Side-chain swaps in a minibinder against a Thermus endonuclease

An arginine projects from a helix of the target, a Uma2 family endonuclease from Thermus, offering a partner both a long hydrocarbon stem and a charged, hydrogen-bonding tip. The surface it belongs to mixes helices, strands and loops, and the binder was a small protein of 81 residues.

Target sequence: MGTAPKLLSLEAYLEREARSPRKHEFVEGVAYALAGANARHNLLVSNLLYLLRRGAEGKPCRVFPSDMRLKVGNRVYYPDLTVVCHPVDLEAMYLEDACLVVEVLSPKTASIDAREKRTAYLGLPGLKGYLMVDSRRPSLTLYRKTAEGLVEERGRLRLPCLDLELDPEEVYRF

Starting binder: SLEELSPEQRRVIIRWVLDDGFLDRRANADDEELRLTDEEFYQDLLDRFLETMAFAQPEYMKDPEYRRRLRREFFEELRRR

Predicted structure:
């Protein structure tokens, strides 16, 4: 691949994004506008937010919806959901670590970009899991970090961080 | 203040957008839901490039002549593939 262009510093991106009417993700000097999500995507995120917030009740964990930025090195993303189980400055404009990240994946996310994003999230020191939710079919995939390496799990899942059993039938019910 | 990008800087950005787009298209070649005609695909990549530039250089992107120059440069780089 060619050399990544350096249009913006991370600091300039963060300043401009704070005032931007549209969301942009940032990848090593380049900001990319996010496409709008269809109704199916939004309903899946809504169901997941409800389930994860229920699972976080009584635990030292918070669940952030899709408007919260997550900084990973020289990259900034807007995960569909982010679970954080460490103290958070409530004035922060972005997170720098997470316990669990959730992405609802459209048909266009099976690319190299999707694999790079997965690699970035799993590189966060506090991250215990990355949940991929297929928007087209009732399929959940969890990448969970263990002492022996990365484990891929499918179907009915027990999510790390929240100790929550996640049933595809509940996620895809609309 | 914002400074105007050189032609070479613009070409680097265009190549980045094209490289990412063509790799993505190849990775999803068997997915009928993601299949675009060549024209639709090139238009999507152009739109991504122009949006990238609008975020980085909002004042310069107000100039229609600058936008036409970017479009020409985009298709010049596309043809080199």
């Amino acid at each position: 691949m060619g050399t990544a262009p350096k249009l913006l510093s991370l600091e300039a991106y963060l300043e401009r994004e704070a005032r931007s009417p549209r969301k942009h993700e940032f990848v090593e000097g380049v900001a990319y506008a996010l496409a709008g999500a269809n109704a199916r995507h939004n309903l899946l995120v809504s169901n997941l937010l409800y389930l994860l917030r229920r699972g976080a009740e009584g635990k030292p964990c918070r669940v952030f919806p899709s408007d919260m930025r997550l900084k990973v090195g020289n990259r900034v993303y807007y995960p569909d959901l982010t679970v954080v189980c460490h103290p958070v400055d409530l004035e922060a404009m972005y997170l720098e670590d997470a316990c669990l990240v959730v992405e609802v994946l459209s048909p266009k996310t099976a690319s190299i970009d999707a694999r790079e994003k997965r690699t970035a999230y799993l590189g966060l020191p506090g991250l215990k899991g990355y949940l991929m939710v297929d928007s087209r079919r009732p399929s959940l995939t969890l990448y969970r970090k263990t002492a022996e390496g990365l484990v891929e799990e499918r179907g009915r899942l027990r999510l790390p961080c929240l100790d929550l059993e996640l049933d595809p039938e509940e996620v895809y019910r609309f | 203040s914002l400074e105007e990008l050189s032609p070479e800087q613009r070409r680097v950005i265009i190549r980045w957008v094209l490289d990412d787009g063509f790799l993505d298209r190849r990775a999803n070649a068997d997915d009928e839901e993601l299949r675009l005609t060549d024209e639709e695909f090139y238009q999507d990549l152009l739109d991504r490039f122009l949006e990238t530039m609008a975020f980085a250089q909002p004042e310069y992107m107000k100039d229609p002549e600058y936008r036409r120059r970017l479009r020409r440069e985009f298709f010049e780089e596309l043809r080199r593939r």

Every structure and effect described here was computed by a predictive model, and none was measured. Each variant made one swap in the best design so far and was compared with it.

The first swap, p.Thr52Tyr, fell in the binder's second helix. The starting design had no reliable placement on the target, so none of its residues had assignable contacts. The variant lost predicted affinity. Its placement was also uncertain, which left the loss unexplained.

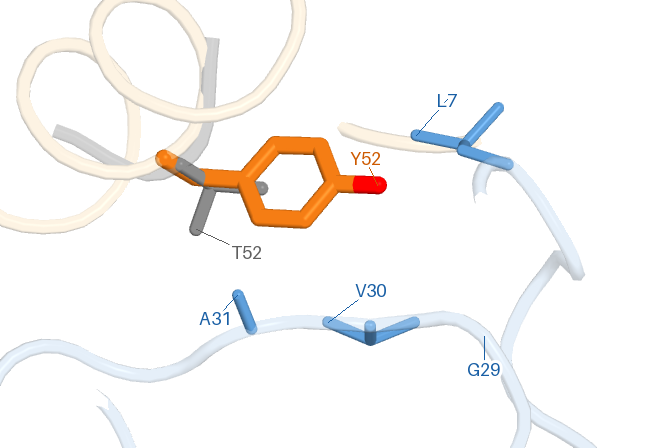
The p.Thr52Tyr swap, with the old side chain in gray, the new one in orange, and target Leu7, Gly29, Val30 and Ala31 in blue. The close-ups each come from a single predicted structure, whose polar contacts are dashed; the text counts only contacts that most of the models share.

In a binder loop, p.Leu34Asp replaced a nonpolar side chain with a short acid. It behaved in the model much like the starting design and was not kept. The binder still had no dependable position.

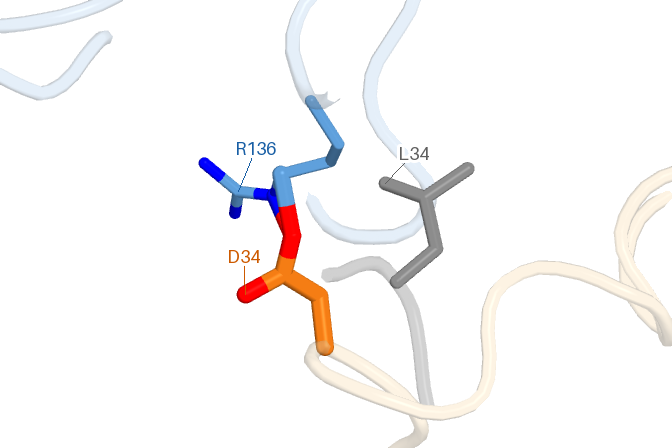
The p.Leu34Asp swap with target Arg136, the old binder overlaid on the new pose.

At the same position, p.Leu34Glu supplied an acid one carbon longer. The change seemed to do nothing for predicted binding, and the extra reach did not settle the binder.

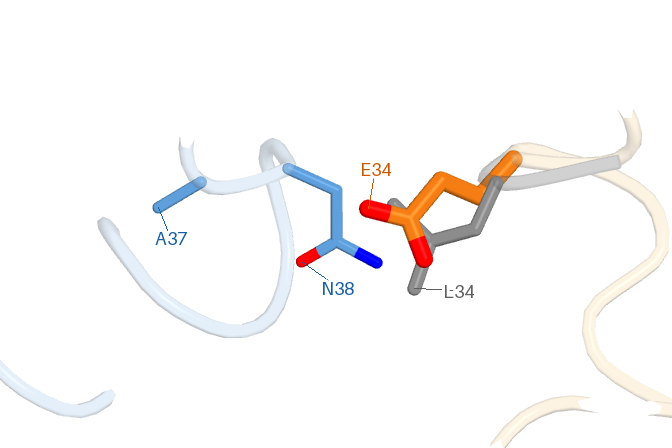
The p.Leu34Glu swap with target Ala37 and Asn38, the old binder overlaid on the new pose.

With p.Thr52Trp, the second helix received the largest aromatic side chain. This binder was a weaker predicted hit than the start. No trustworthy contacts emerged to show why.

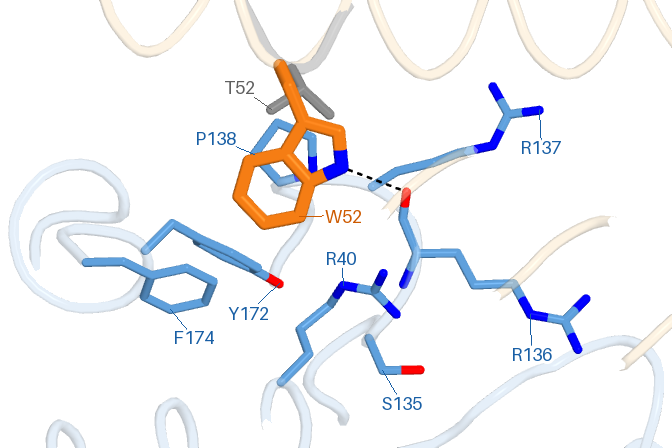
The p.Thr52Trp swap with target residues including Arg40, Arg136 and Phe174, the old binder overlaid on the new pose.

One turn along, p.Phe55Asp exchanged an aromatic ring for a small charged group. It made modelled binding weaker. The loss of nonpolar surface may have mattered, although the docking was too uncertain to tell.

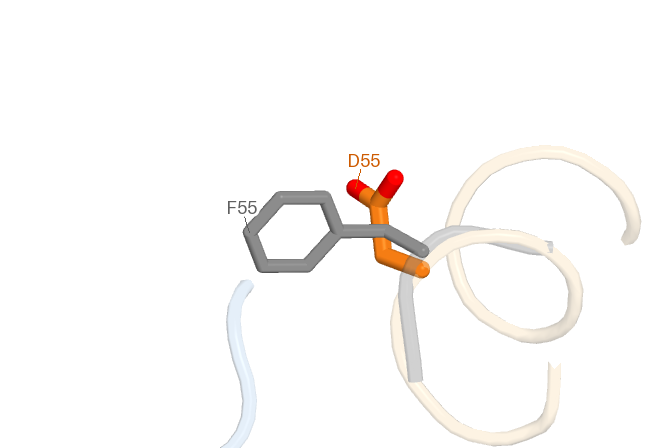
The p.Phe55Asp swap, the old binder overlaid on the new pose, with no target residue near enough to draw.

Next door, p.Ala56Ile enlarged a methyl group into a branched side chain. The variant showed reduced computed binding, again without a clear interface to interpret.

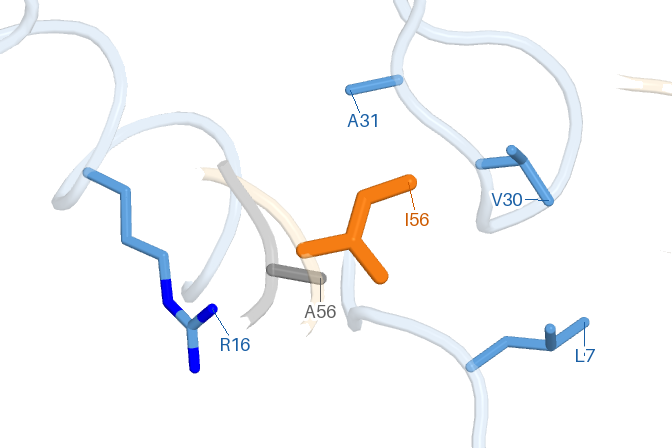
The p.Ala56Ile swap with target Leu7, Arg16, Val30 and Ala31.

Back in the loop, p.Leu34Phe put a ring in place of the leucine. The variant roughly kept its predicted affinity and was set aside, its placement unresolved. Neither acids nor a ring had made a difference here.

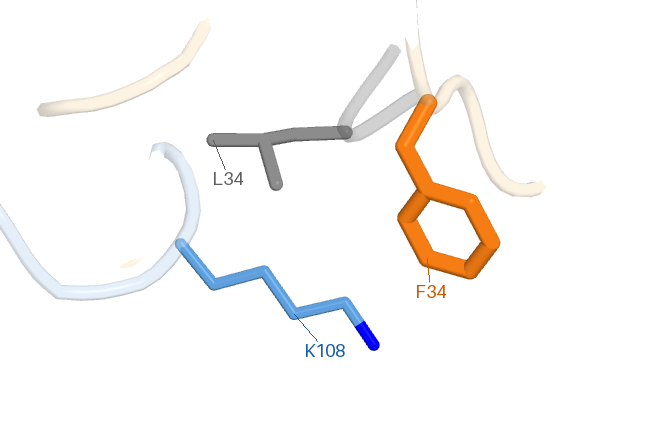
The p.Leu34Phe swap with target Lys108, the old binder overlaid on the new pose.

The p.Ala56Leu swap gave the second helix a side chain that branches farther from the backbone than isoleucine does. It behaved as a compromised binder in the prediction. Its contacts were unreliable, but the two results together suggested little room at position 56.

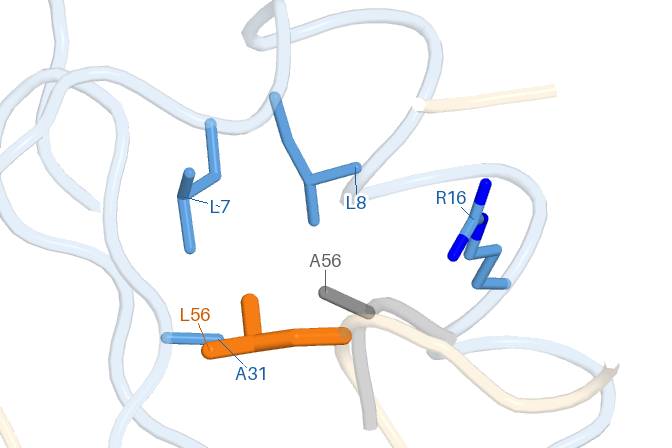
The p.Ala56Leu swap with target Leu7, Leu8, Arg16 and Ala31.

In the first helix, p.Asp20Arg reversed the charge of a residue with no assignable partner. The change seemed to help predicted binding greatly, and this became the best design so far. Binder Arg20 formed salt bridges with target Asp113 and Glu116 and lay against target Met1. That acidic patch would probably have repelled an aspartate, whereas a long, positive side chain could anchor the helix there.

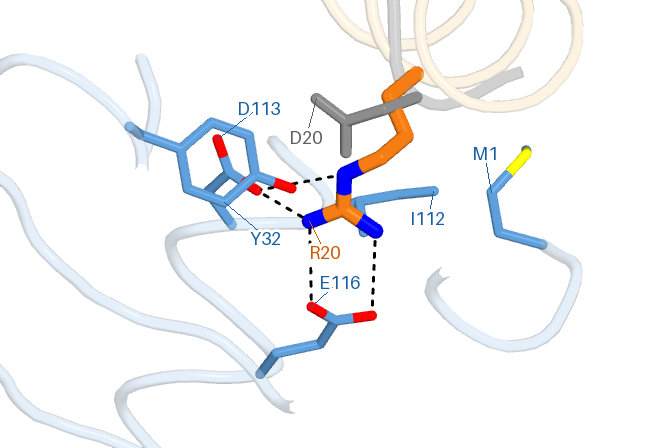
The p.Asp20Arg swap with target Met1, Tyr32, Ile112, Asp113 and Glu116.

On that background, p.Thr52Ile replaced a threonine that hydrogen-bonded to the backbone of target Ala31. The binder was a stronger predicted hit, and the swap was carried forward. Ile52 rested on target Val30, suggesting that a compact nonpolar contact was worth more than the hydrogen bond. Tyrosine and tryptophan may have been too bulky, though they were tried without Arg20.

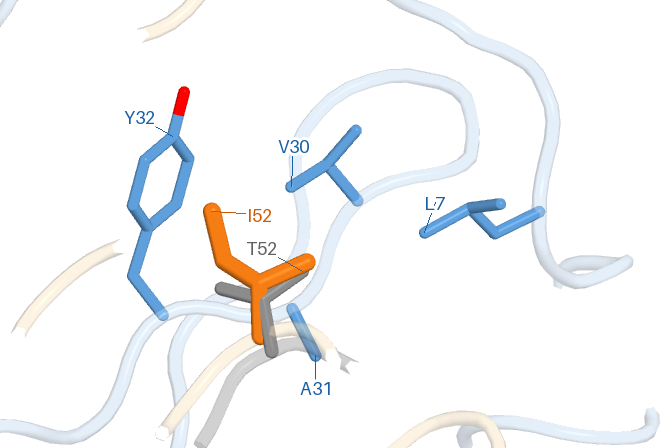
The p.Thr52Ile swap with target Leu7, Val30, Ala31 and Tyr32.

Then p.Ile52Gln put a polar amide where isoleucine had met target Val30. It made predicted binding much weaker, so Ile52 stayed. Glutamine still reached Val30, while binder Ala56 gained contact with target Leu8 and binder Arg48 lost contact with target Tyr32. Burying an amide against a greasy surface likely cost more than the contact returned.

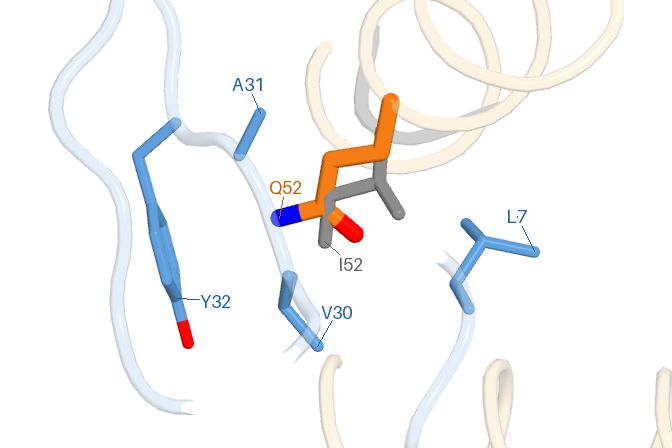
The p.Ile52Gln swap with target Leu7, Val30, Ala31 and Tyr32.

The p.Glu51Asp swap shortened a second-helix acid that paired with target Arg22. The variant showed essentially unchanged modelled binding and was not adopted. Aspartate kept the salt bridge and also touched target Ala33, so either length apparently served.

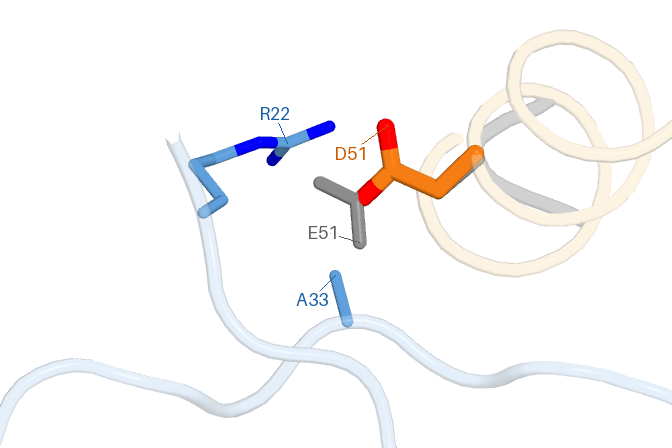
The p.Glu51Asp swap with target Arg22 and Ala33.

In the binder's opening loop, p.Leu5Tyr replaced a leucine that only grazed target Leu7. The variant gained a great deal of predicted affinity and became the best design so far. Tyr5 pressed against Leu7 and hydrogen-bonded to the backbone of target Leu8.

The binder also shifted. Its Glu8 and Gln9 met target Pro5, and Gln9 hydrogen-bonded to the backbone of target Lys6. Binder Ile13 left Pro5, and binder Trp16 left both Pro5 and target Ala4. Tyrosine's ring and hydroxyl plausibly suited a loop with nonpolar side chains and exposed backbone, though the rearranged contacts may have contributed too.

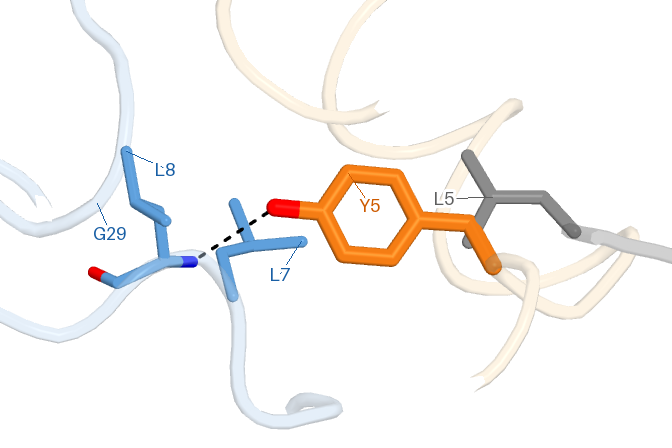
The p.Leu5Tyr swap with target Leu7, Leu8 and Gly29.

Within the first helix, p.Ile13Pro replaced another residue lying against target Leu7. It behaved in the model as an equivalent binder and was not retained. Pro13 merely brushed target Leu7 and Val30, but binder Val12 now reached Leu7, perhaps compensating. Proline usually strains a helix, so this tolerance deserved caution.

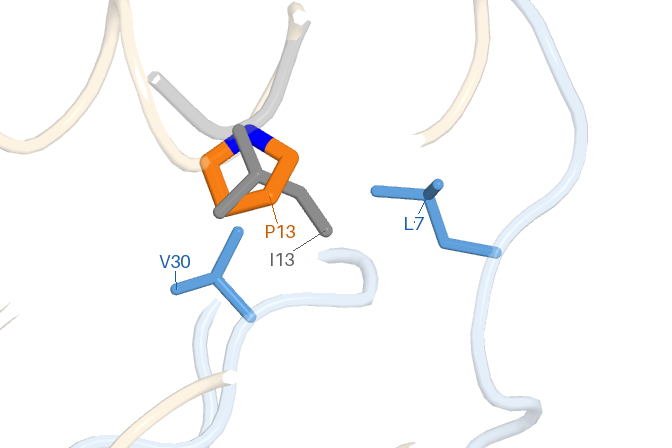
The p.Ile13Pro swap with target Leu7 and Val30.

Farther along that helix, p.Leu23Ala trimmed a residue with no consistent target partner. The change seemed to leave computed binding alone, and leucine stayed. Alanine touched target Ile112, apparently too modest a contact to matter.

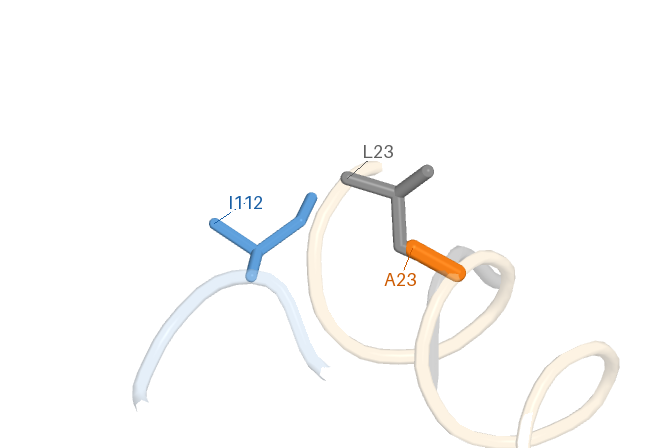
The p.Leu23Ala swap with target Ile112.

Near the binder's amino terminus, p.Leu2Glu placed an acid where leucine leaned on target Arg16. The result was a comparable predicted hit and was not taken forward. Glu2 found no lasting partner, despite the arginine's opposite charge, while binder Leu34 picked up target Lys108. The original contact thus appeared dispensable.

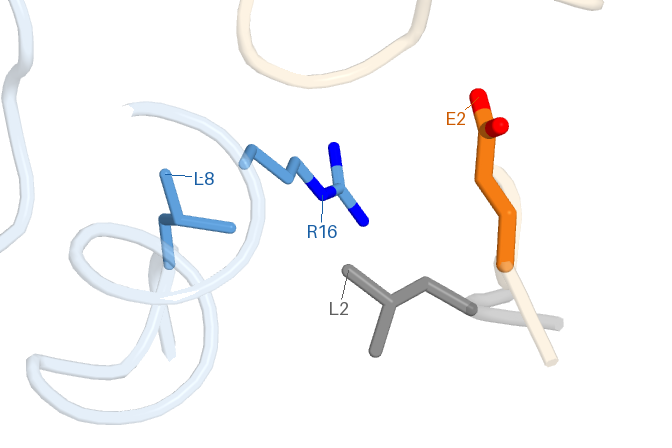
The p.Leu2Glu swap with target Leu8 and Arg16.

The p.Glu8Leu swap removed the charge from a first-helix residue resting on target Pro5. It made predicted binding no different to speak of, so glutamate remained. Leucine also rested on Pro5, suggesting that either side chain's carbons sufficed. Elsewhere, binder Asp31 gained a salt bridge to target Lys108, and binder Asp24 lost its hydrogen bond to target Ser111.

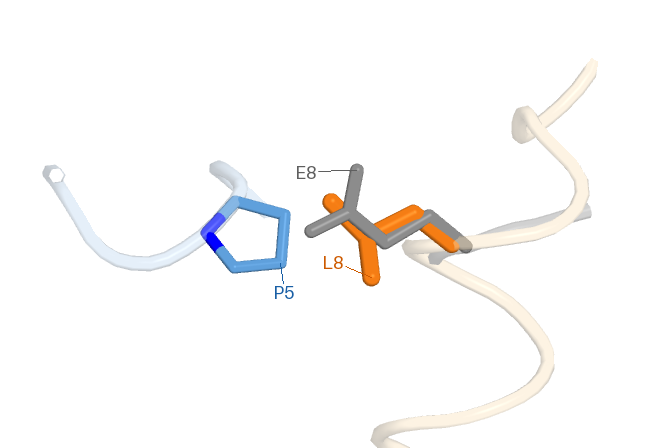
The p.Glu8Leu swap with target Pro5.

The best design overall combined p.Leu5Tyr, p.Asp20Arg and p.Thr52Ile. It ranked far above the start in predicted binding, and its interface was modelled with confidence.

Final binder: SLEEYSPEQRRVIIRWVLDRGFLDRRANADDEELRLTDEEFYQDLLDRFLEIMAFAQPEYMKDPEYRRRLRREFFEELRRR

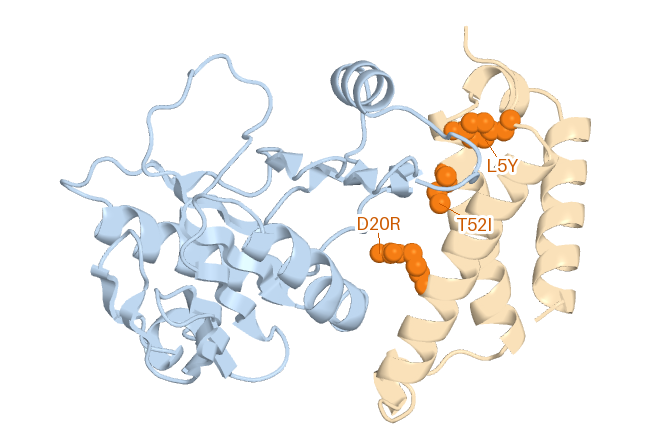
The final complex, with the target in pale blue, the binder in pale orange, and binder Tyr5, Arg20 and Ile52 as orange spheres.

For this target, the predictions favored a long positive side chain at binder position 20, facing target Glu116. They favored a ring able to hydrogen-bond at position 5, beside target Leu7 and Leu8, and a compact nonpolar side chain at position 52, on target Val30 and Tyr32. They also favored keeping binder Phe55, which in the final model nestled among target Leu8, Tyr13, Arg16, His24 and Ala31, while that arginine hydrogen-bonded to the binder backbone at positions 55 and 56.

Supporting contacts, not tested by swaps, came from binder Gln9 and Val12 on the target's amino-terminal loop, Trp16 on target Val30 and Tyr32, Asp24 at target Ser111, and Asp31 at target Arg136. Binder positions 2, 8, 13, 23, 34 and 51 tolerated what was tried. The predictions argued against aspartate at 20 or 55, glutamine or a large ring at 52, and added bulk at 56, although the swaps at 55 and 56 and the rings at 52 were judged only on a binder that lacked a settled position.